# An antibody Fv against a nucleotidyltransferase

The starting design is an antibody Fv, a heavy and a light variable domain, set against a nucleotidyltransferase from the Terrabacteria group. All structures and binding outcomes here come from computer prediction, not from laboratory measurement.

Target sequence: MEEKQLRQILRALREELNTALGEECVENIILYGSRARGDARDDSDIDVLIVLRNNFKYGAMLKKTSRVVAKLSLENDVVISRAFATRQQYEQSKIPFLMNVRREGIAV

Starting design: VH: QVQLVQSGAEVKKPGSSVKVSCKASGGSINQFGISWVRQAPGQGLEWMGGIFLIFGRINYAQKFQGRVTITADESTSTAYMELSSLRSEDTAVYYCAREDWLYPPLDFWGQGTLVTVSS VL: DIQMTQSPSSLSASVGDRVTITCRASQSNIEEFNWYQQKPGKAPKLLIYAASKLQSGVPSRFSGSGSGTDFTLTISSLQPEDFATYYCQQYNSGHFTFGQGTKVEIK

Predicted structure:
Amino acid sequence: MEEKQLRQILRALREELNTALGEECVENIILYGSRARGDARDDSDIDVLIVLRNNFKYGAMLKKTSRVVAKLSLENDVVISRAFATRQQYEQSKIPFLMNVRREGIAV
Amino acid sequence: QVQLVQSGAEVKKPGSSVKVSCKASGGSINQFGISWVRQAPGQGLEWMGGIFLIFGRINYAQKFQGRVTITADESTSTAYMELSSLRSEDTAVYYCAREDWLYPPLDFWGQGTLVTVSS
Amino acid sequence: DIQMTQSPSSLSASVGDRVTITCRASQSNIEEFNWYQQKPGKAPKLLIYAASKLQSGVPSRFSGSGSGTDFTLTISSLQPEDFATYYCQQYNSGHFTFGQGTKVEIK
Repeated sequence: MEEKQLRQILRALREELNTALGEECVENIILYGSRARGDARDDSDIDVLIVLRNNFKYGAMLKKTSRVVAKLSLENDVVISRAFATRQQYEQSKIPFLMNVRREGIAV
Repeated sequence: QVQLVQSGAEVKKPGSSVKVSCKASGGSINQFGISWVRQAPGQGLEWMGGIFLIFGRINYAQKFQGRVTITADESTSTAYMELSSLRSEDTAVYYCAREDWLYPPLDFWGQGTLVTVSS
Repeated sequence: DIQMTQSPSSLSASVGDRVTITCRASQSNIEEFNWYQQKPGKAPKLLIYAASKLQSGVPSRFSGSGSGTDFTLTISSLQPEDFATYYCQQYNSGHFTFGQGTKVEIK
């Protein structure tokens, strides 16, 4: 995947998620995984953590974001994988997944 | 926040080479690009080239192709620019600057390194 | 490389004036376009990125517009601290090119 394409996908994702969820809802979007580490293959997923300001129901967030993720995945022939956390969870959780995202993730 | 600290001023003779360092703190140079920009006395800004390790990218401006070499050391978070076959016209302040990951402006700049080329 | 031609090369203006600086690219395949301010003896400072987005901490009297080959920086009401040299810059595929600069001087 070319640098230009990844940049464009992530810009579109941020814009469309903010529209779908409201800018007051989204605290940050964090790229993580192989594309944030620089060891991705061309077919590697685009892994994002969506950091939300307030508590949420996980299933509801999956539903609210599914159209944006599916659209961008299809249009760009990529797999976009999403996860969710509150700002408090992202900043404070000792779960290994979130600790790894804090260490190696790149804010979008 | 990212800070870029450059090596000190240098005086060089024509035909020699100079190597300027740029140390990043508050971030790792494998998470953003580093560009080199020079400015001769009373002149404008001139992009020389840049490195972006995460994308495996090293690019040089056409004017400097063959004379400039840009490298980076991830372990010390330091980028380097080496300019060879120096001439008096290469007398300038040399800046390093961070290329932003998502929108690639040069958003943080080092303090500049004066290189004087005189006989 | 894409060439950037700024206009004017210099201008004289009074505090409170509206100032407009233009930049023309030699090719339309620019991916990103930026504006910088530089004061004597200091490193350049980013003002505008993505043609029209204001960098954090930059006063709202600065604005950018344009697309394709023609770009404009506007200062709506010039302030004493705005007397400086301004540079446009394009980005395409890992390459940057600056304009020649526009010096804004006190009238």

Residues are numbered sequentially along each chain, not by an antibody scheme. The heavy CDR-H3 loop lies against the target helix carrying Glu3, Arg7 and Arg11, with heavy Trp101 reaching target Leu6, Leu10, Leu31 and Ile106. CDR-H2 and the light chain flank it. Each round makes replacements in the reference, the best design so far.

## The flanks and the CDR-H3 tip

Round 1 combines heavy I54D with light E31V/Y91H. Heavy Ile54 rests on target Ala36, light Glu31 lies against target Lys4, and light Tyr91 hydrogen-bonds to target Glu3. When these replacements are introduced, the predicted complex is far weaker. No reliable pose emerges, so the cause is unclear.

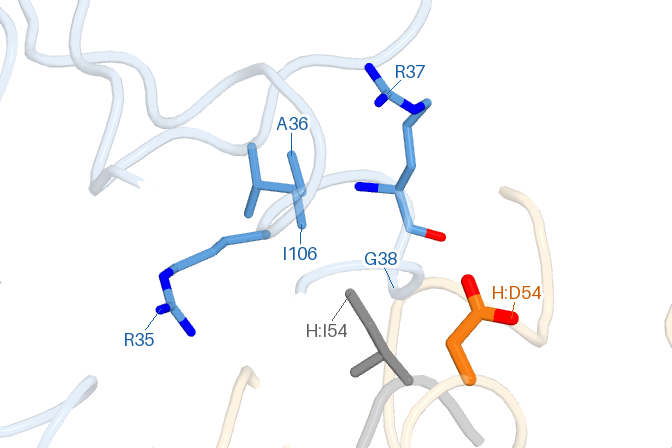
Heavy I54D laid onto the earlier pose near target Ala36 and Arg37, with the old side chain gray, the new one orange and target residues blue. The close-ups each come from a single predicted structure, whose polar contacts are dashed; the description keeps to bonds found in a majority of the models.

Round 2 tries heavy L102A. The leucine touches target Arg7, Arg11 and Val108, and its backbone hydrogen-bonds to the arginines. With L102A included, the binder is expected to outbind the reference, so it is carried forward. Alanine keeps the Arg11 bond and the Val108 contact, while heavy Trp101 gains a hydrogen bond to target Glu3 and heavy Gln31 gains one to the backbone of target Arg102. The smaller side chain may let the loop settle better.

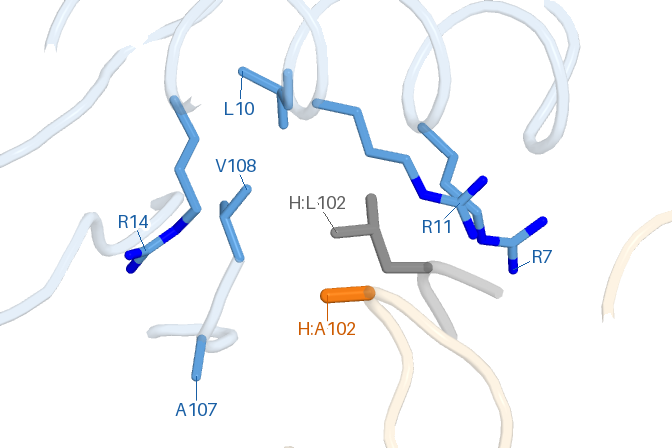
Heavy L102A among target Arg7, Arg11 and Val108.

Round 3 makes heavy I54G/W101F/P104A. Ile54 now touches target Ala36, Arg37 and Ile106. Trp101 sits among target Glu3, Leu6, Arg7, Leu10 and Ile106, and Pro104 grazes target Arg7 and Arg11. Set against the reference, the variant shows inferior predicted binding. Gly54 forms a backbone hydrogen bond with target Gly38, and Ala104 makes no lasting contact. Phe101 loses the Glu3 bond and the Leu10 contact, a plausible cost, though nothing here isolates it.

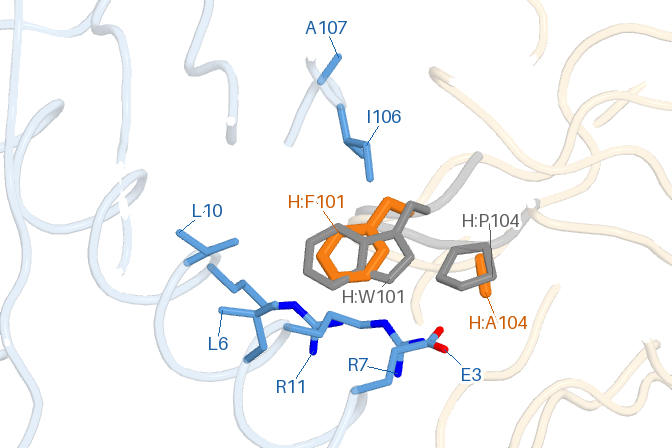
Heavy W101F/P104A near target Glu3, Arg7, Leu10 and Arg11.

Round 4 pairs heavy I54G/Y103E with light I30V. Heavy Ile54 still meets target Ala36, Arg37 and Ile106, heavy Tyr103 leans on target Arg11, and light Ile30 has no stable contact. This variant is predicted to bind more tightly and becomes the reference. Heavy Gly54 again bonds to target Gly38, heavy Glu103 forms a salt bridge with target Arg14, and light Val30 stays clear. An acid should suit this arginine-rich helix, but the credit belongs to the whole set.

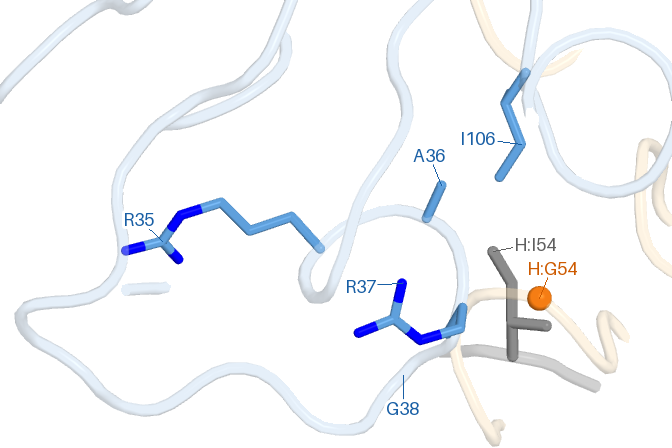
Heavy I54G beside target Ala36, Arg37 and Gly38.

## The hydrophobic patch and the arginine helix

Round 5 tests heavy W101F alone, replacing the ring that covers target Leu6, Leu10 and Ile106 and hydrogen-bonds to Glu3. For this variant, predicted binding deteriorates sharply. Phenylalanine reaches the same residues, but its backbone bond moves from target Arg7 to Ala107, and the Glu3 bond vanishes. The smaller ring lacks tryptophan's NH donor, which likely matters.

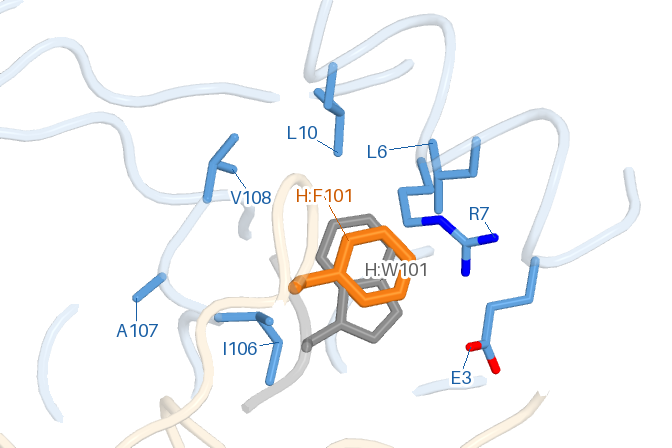
Heavy W101F among target Glu3, Leu6, Leu10 and Ile106.

Round 6 uses heavy E103D to shorten the acid paired with target Arg14. When it is introduced, the modelled complex is about as tight, and the reference stands. Aspartate bridges to target Arg11 as well as Arg14, yet the added pairing brings no evident gain here.

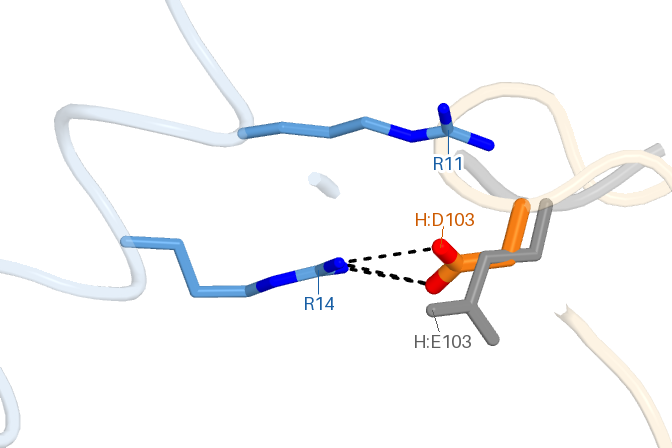
Heavy E103D beside target Arg11 and Arg14.

Round 7 joins heavy R57Y/E103D with light E31D. Heavy Arg57 forms a salt bridge with target Glu3, though it also sits near the like-charged Arg7. Heavy Glu103 pairs with target Arg14, and light Glu31 touches target Lys4. With these included, the binder is predicted to fall far short of the reference, and no dependable pose is found. Since E103D alone is neutral, suspicion falls on the other replacements, perhaps the removal of Glu3's charged partner.

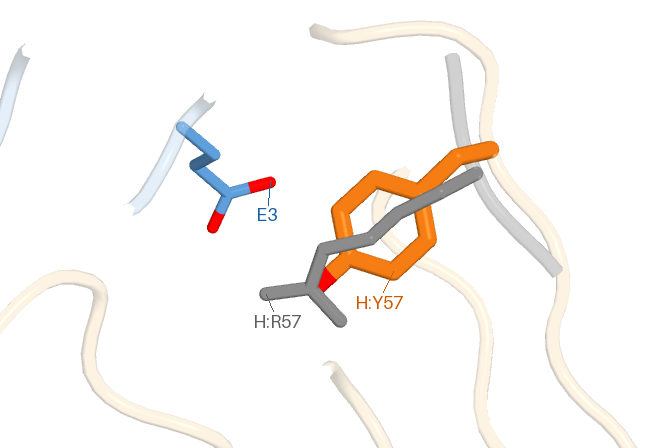
Heavy R57Y laid onto the earlier pose next to target Glu3.

Round 8 brings together heavy E103D/P104A and light E32L. Heavy Glu103 pairs with target Arg14, heavy Pro104 skims target Arg7 and Arg11, and light Glu32 forms a salt bridge with Arg11. Compared with the reference, the variant has superior computed binding and takes its place.

Heavy Asp103 engages target Arg11 and Arg14, while heavy Ala104 has no steady partner. Light Leu32 lies against target Arg7 and Arg11, light Tyr91 hydrogen-bonds to Arg7, and light Lys53 pairs with target Glu15. Heavy Gly54 loses its backbone bond. Arginine has a greasy stem as well as a charged tip, so leucine may cover the stems while aspartate handles the charge.

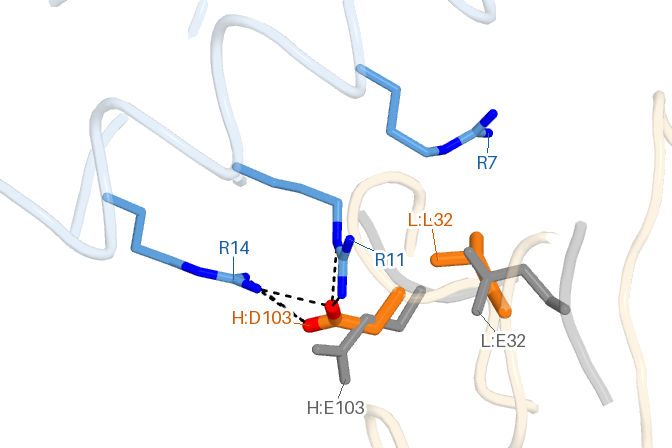
Heavy E103D and light E32L around target Arg7, Arg11 and Arg14.

Round 9 applies heavy D100N/D103E and light L32E. Heavy Asp100 brushes target Ala107, heavy Asp103 pairs with target Arg11 and Arg14, and light Leu32 covers target Arg7 and Arg11. This variant is predicted to bind less tightly. Heavy Asn100 still only brushes Ala107, heavy Glu103 keeps just Arg14, and light Glu32 pairs with Arg11. The light chain's salt bridges to target Lys4 and Glu15 disappear, suggesting that the earlier arrangement seats that chain better.

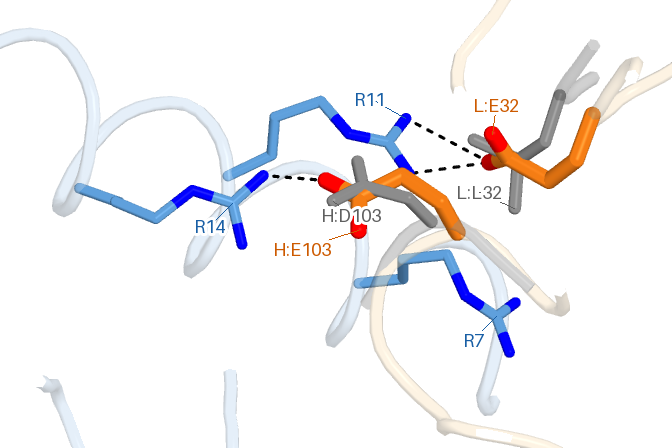
Heavy D103E and light L32E around target Arg7, Arg11 and Arg14.

Round 10 combines heavy W101F/D103E with light L32E, altering the ring on the hydrophobic patch and the pair that holds target Arg7, Arg11 and Arg14. Here, predicted binding drops steeply. The glutamates pair as in round 9, while heavy Phe101 gives up target Leu6 and the Glu3 bond. The larger drop fits an added cost from losing tryptophan.

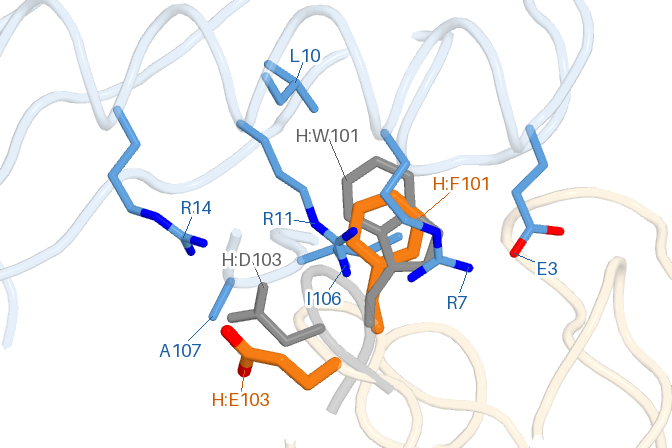
Heavy W101F/D103E near target Glu3, Leu10, Arg11 and Arg14.

## CDR-H2 and the core of CDR-H3

Round 11 makes heavy F55W/W101F/A102S. Phe55 touches target Glu3, Leu6 and Ile106 alongside Trp101, and Ala102 contacts target Arg11 and Val108. When these are introduced, the computed complex is much weaker. Trp55 bonds to the backbone of target Arg35 but leaves Ile106, and Ser102 only grazes its neighbors. Phe101 packs widely, even reaching target Leu31, but lacks the Glu3 bond. That replacement could explain the loss by itself, leaving the others hard to judge.

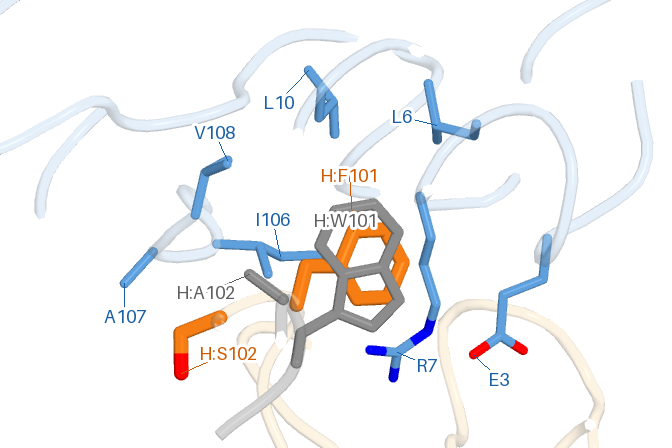
Heavy W101F/A102S near target Leu6, Leu10, Ile106 and Val108.

Round 12 tries heavy W101F alone in the current reference, where tryptophan still spans target Glu3, Leu6, Arg7, Leu10 and Ile106. With it included, the binder is expected to underperform badly. Phenylalanine loses Leu6, Leu10 and the Glu3 hydrogen bond. Its packing varies between rounds, but that bond is always missing, which points to a role for the ring NH.

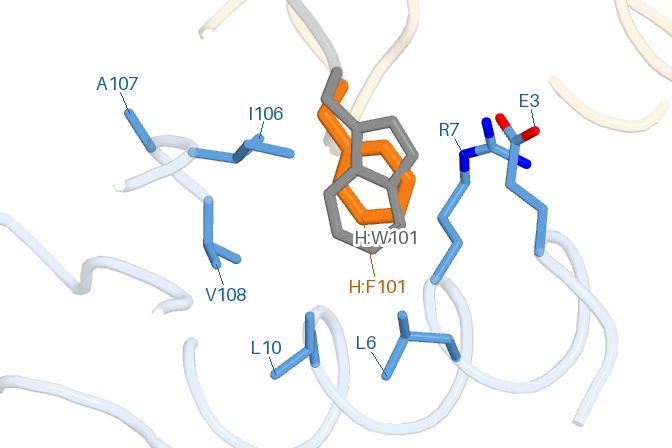
Heavy W101F among target Glu3, Arg7 and Ile106.

Round 13 combines heavy G54Y/A102Y with light E31M. Heavy Gly54 sits lightly by target Ala36, Arg37 and Gly38, heavy Ala102 meets target Arg11 and Val108, and light Glu31 forms a salt bridge with target Lys4. Against the reference, modelled binding is far inferior.

Heavy Tyr54 reaches target Leu6, Arg35 and Ile106, and heavy Tyr102 adds target Leu10 and Arg14. Light Met31 touches Lys4 but cannot pair with its charge. The pose shifts, and heavy Gln31 loses contacts with target Arg102, Arg103 and Glu104. The bulky rings may make their new contacts at the expense of the overall fit.

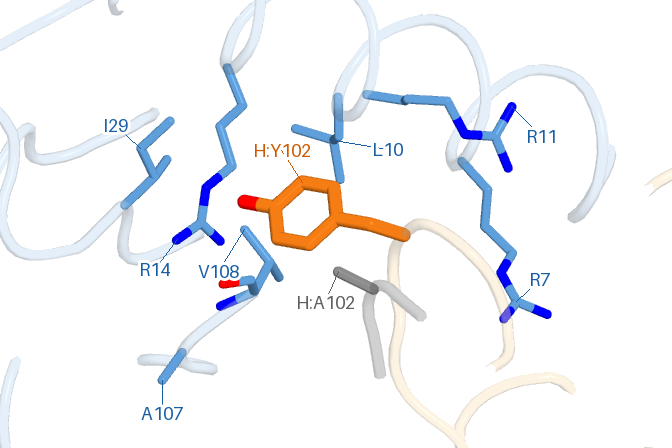
Heavy A102Y among target Leu10, Arg11, Arg14 and Val108.

Round 14 introduces heavy W101D where the ring rests on target Leu6, Leu10 and Ile106. This variant is predicted to bind far less tightly, and it yields no trustworthy pose. A short acid would probably leave the greasy patch uncovered and put negative charge near target Glu3.

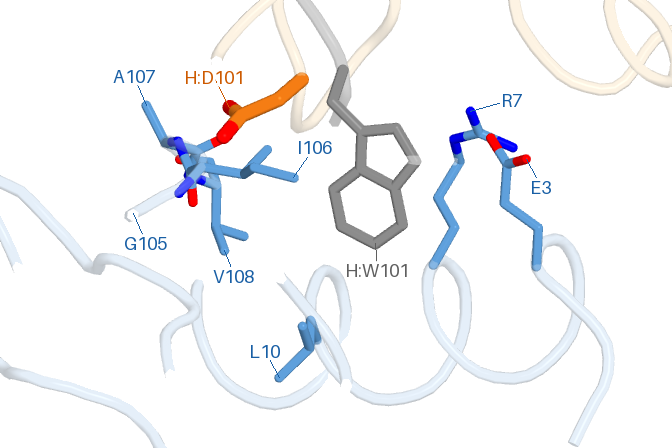
Heavy W101D laid onto the earlier pose near target Glu3, Leu10 and Ile106.

Round 15 makes heavy D103E, lengthening the acid that bridges target Arg11 and Arg14. For this variant, predicted binding declines. Glutamate keeps only Arg11, light Leu32 slips off that arginine, and light Glu31 loses its salt bridge to target Lys4. The swap is neutral in round 6, so aspartate's advantage seems to depend on its surroundings, possibly light Leu32 or heavy Ala104.

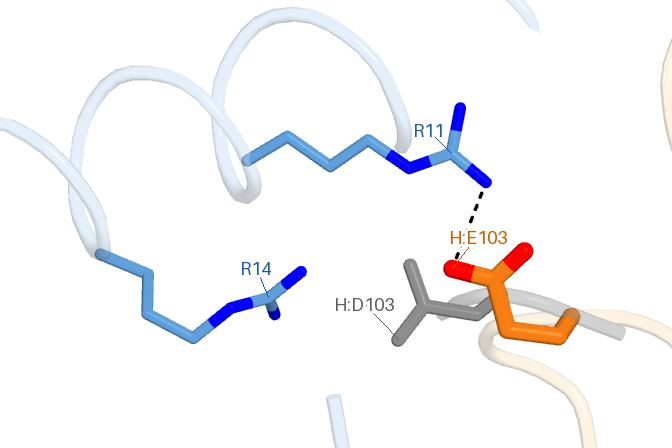
Heavy D103E beside target Arg11 and Arg14.

## What this target wants

The best design comes from round 8 and carries heavy I54G/L102A/Y103D/P104A and light I30V/E32L. Its interface is confidently modelled, and it is predicted to bind far better than the start.

Final design: VH: QVQLVQSGAEVKKPGSSVKVSCKASGGSINQFGISWVRQAPGQGLEWMGGIFLGFGRINYAQKFQGRVTITADESTSTAYMELSSLRSEDTAVYYCAREDWADAPLDFWGQGTLVTVSS VL: DIQMTQSPSSLSASVGDRVTITCRASQSNVELFNWYQQKPGKAPKLLIYAASKLQSGVPSRFSGSGSGTDFTLTISSLQPEDFATYYCQQYNSGHFTFGQGTKVEIK

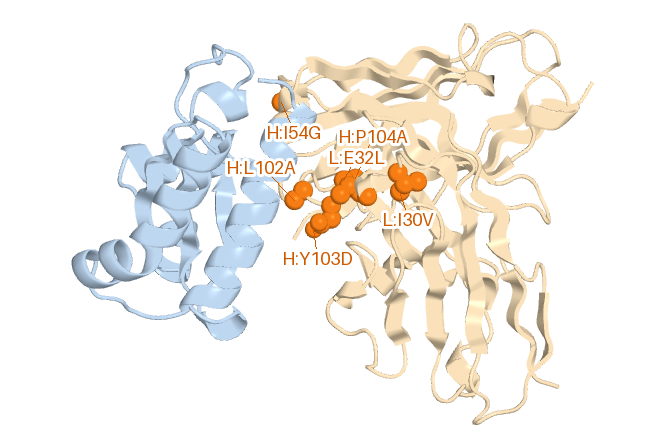
The final complex, with the target pale blue, the binder pale orange and side chains that differ from the start shown as orange spheres.

The predictions favor tryptophan at heavy 101 above all, covering the target's hydrophobic patch and hydrogen-bonding to Glu3. Beside it they favor a small alanine at heavy 102, then aspartate at heavy 103 for target Arg11 and Arg14. Leucine at light 32 and glycine at heavy 54 belong to the best design, but neither is tested alone.

Around this core, the modelled interface uses heavy Phe52 and Phe55 against target Ile106, and heavy Gln31 on the target backbone near Arg103. Heavy Arg57 pairs with target Glu3, while light Glu31, Tyr91 and Lys53 meet target Lys4, Arg7 and Glu15, respectively.

The predictions argue against phenylalanine or aspartate at heavy 101 and, in the final setting, a longer acid at heavy 103. More tentatively, they discourage bulky rings at heavy 54 and 102, and removing the charged partners of target Glu3 and Lys4.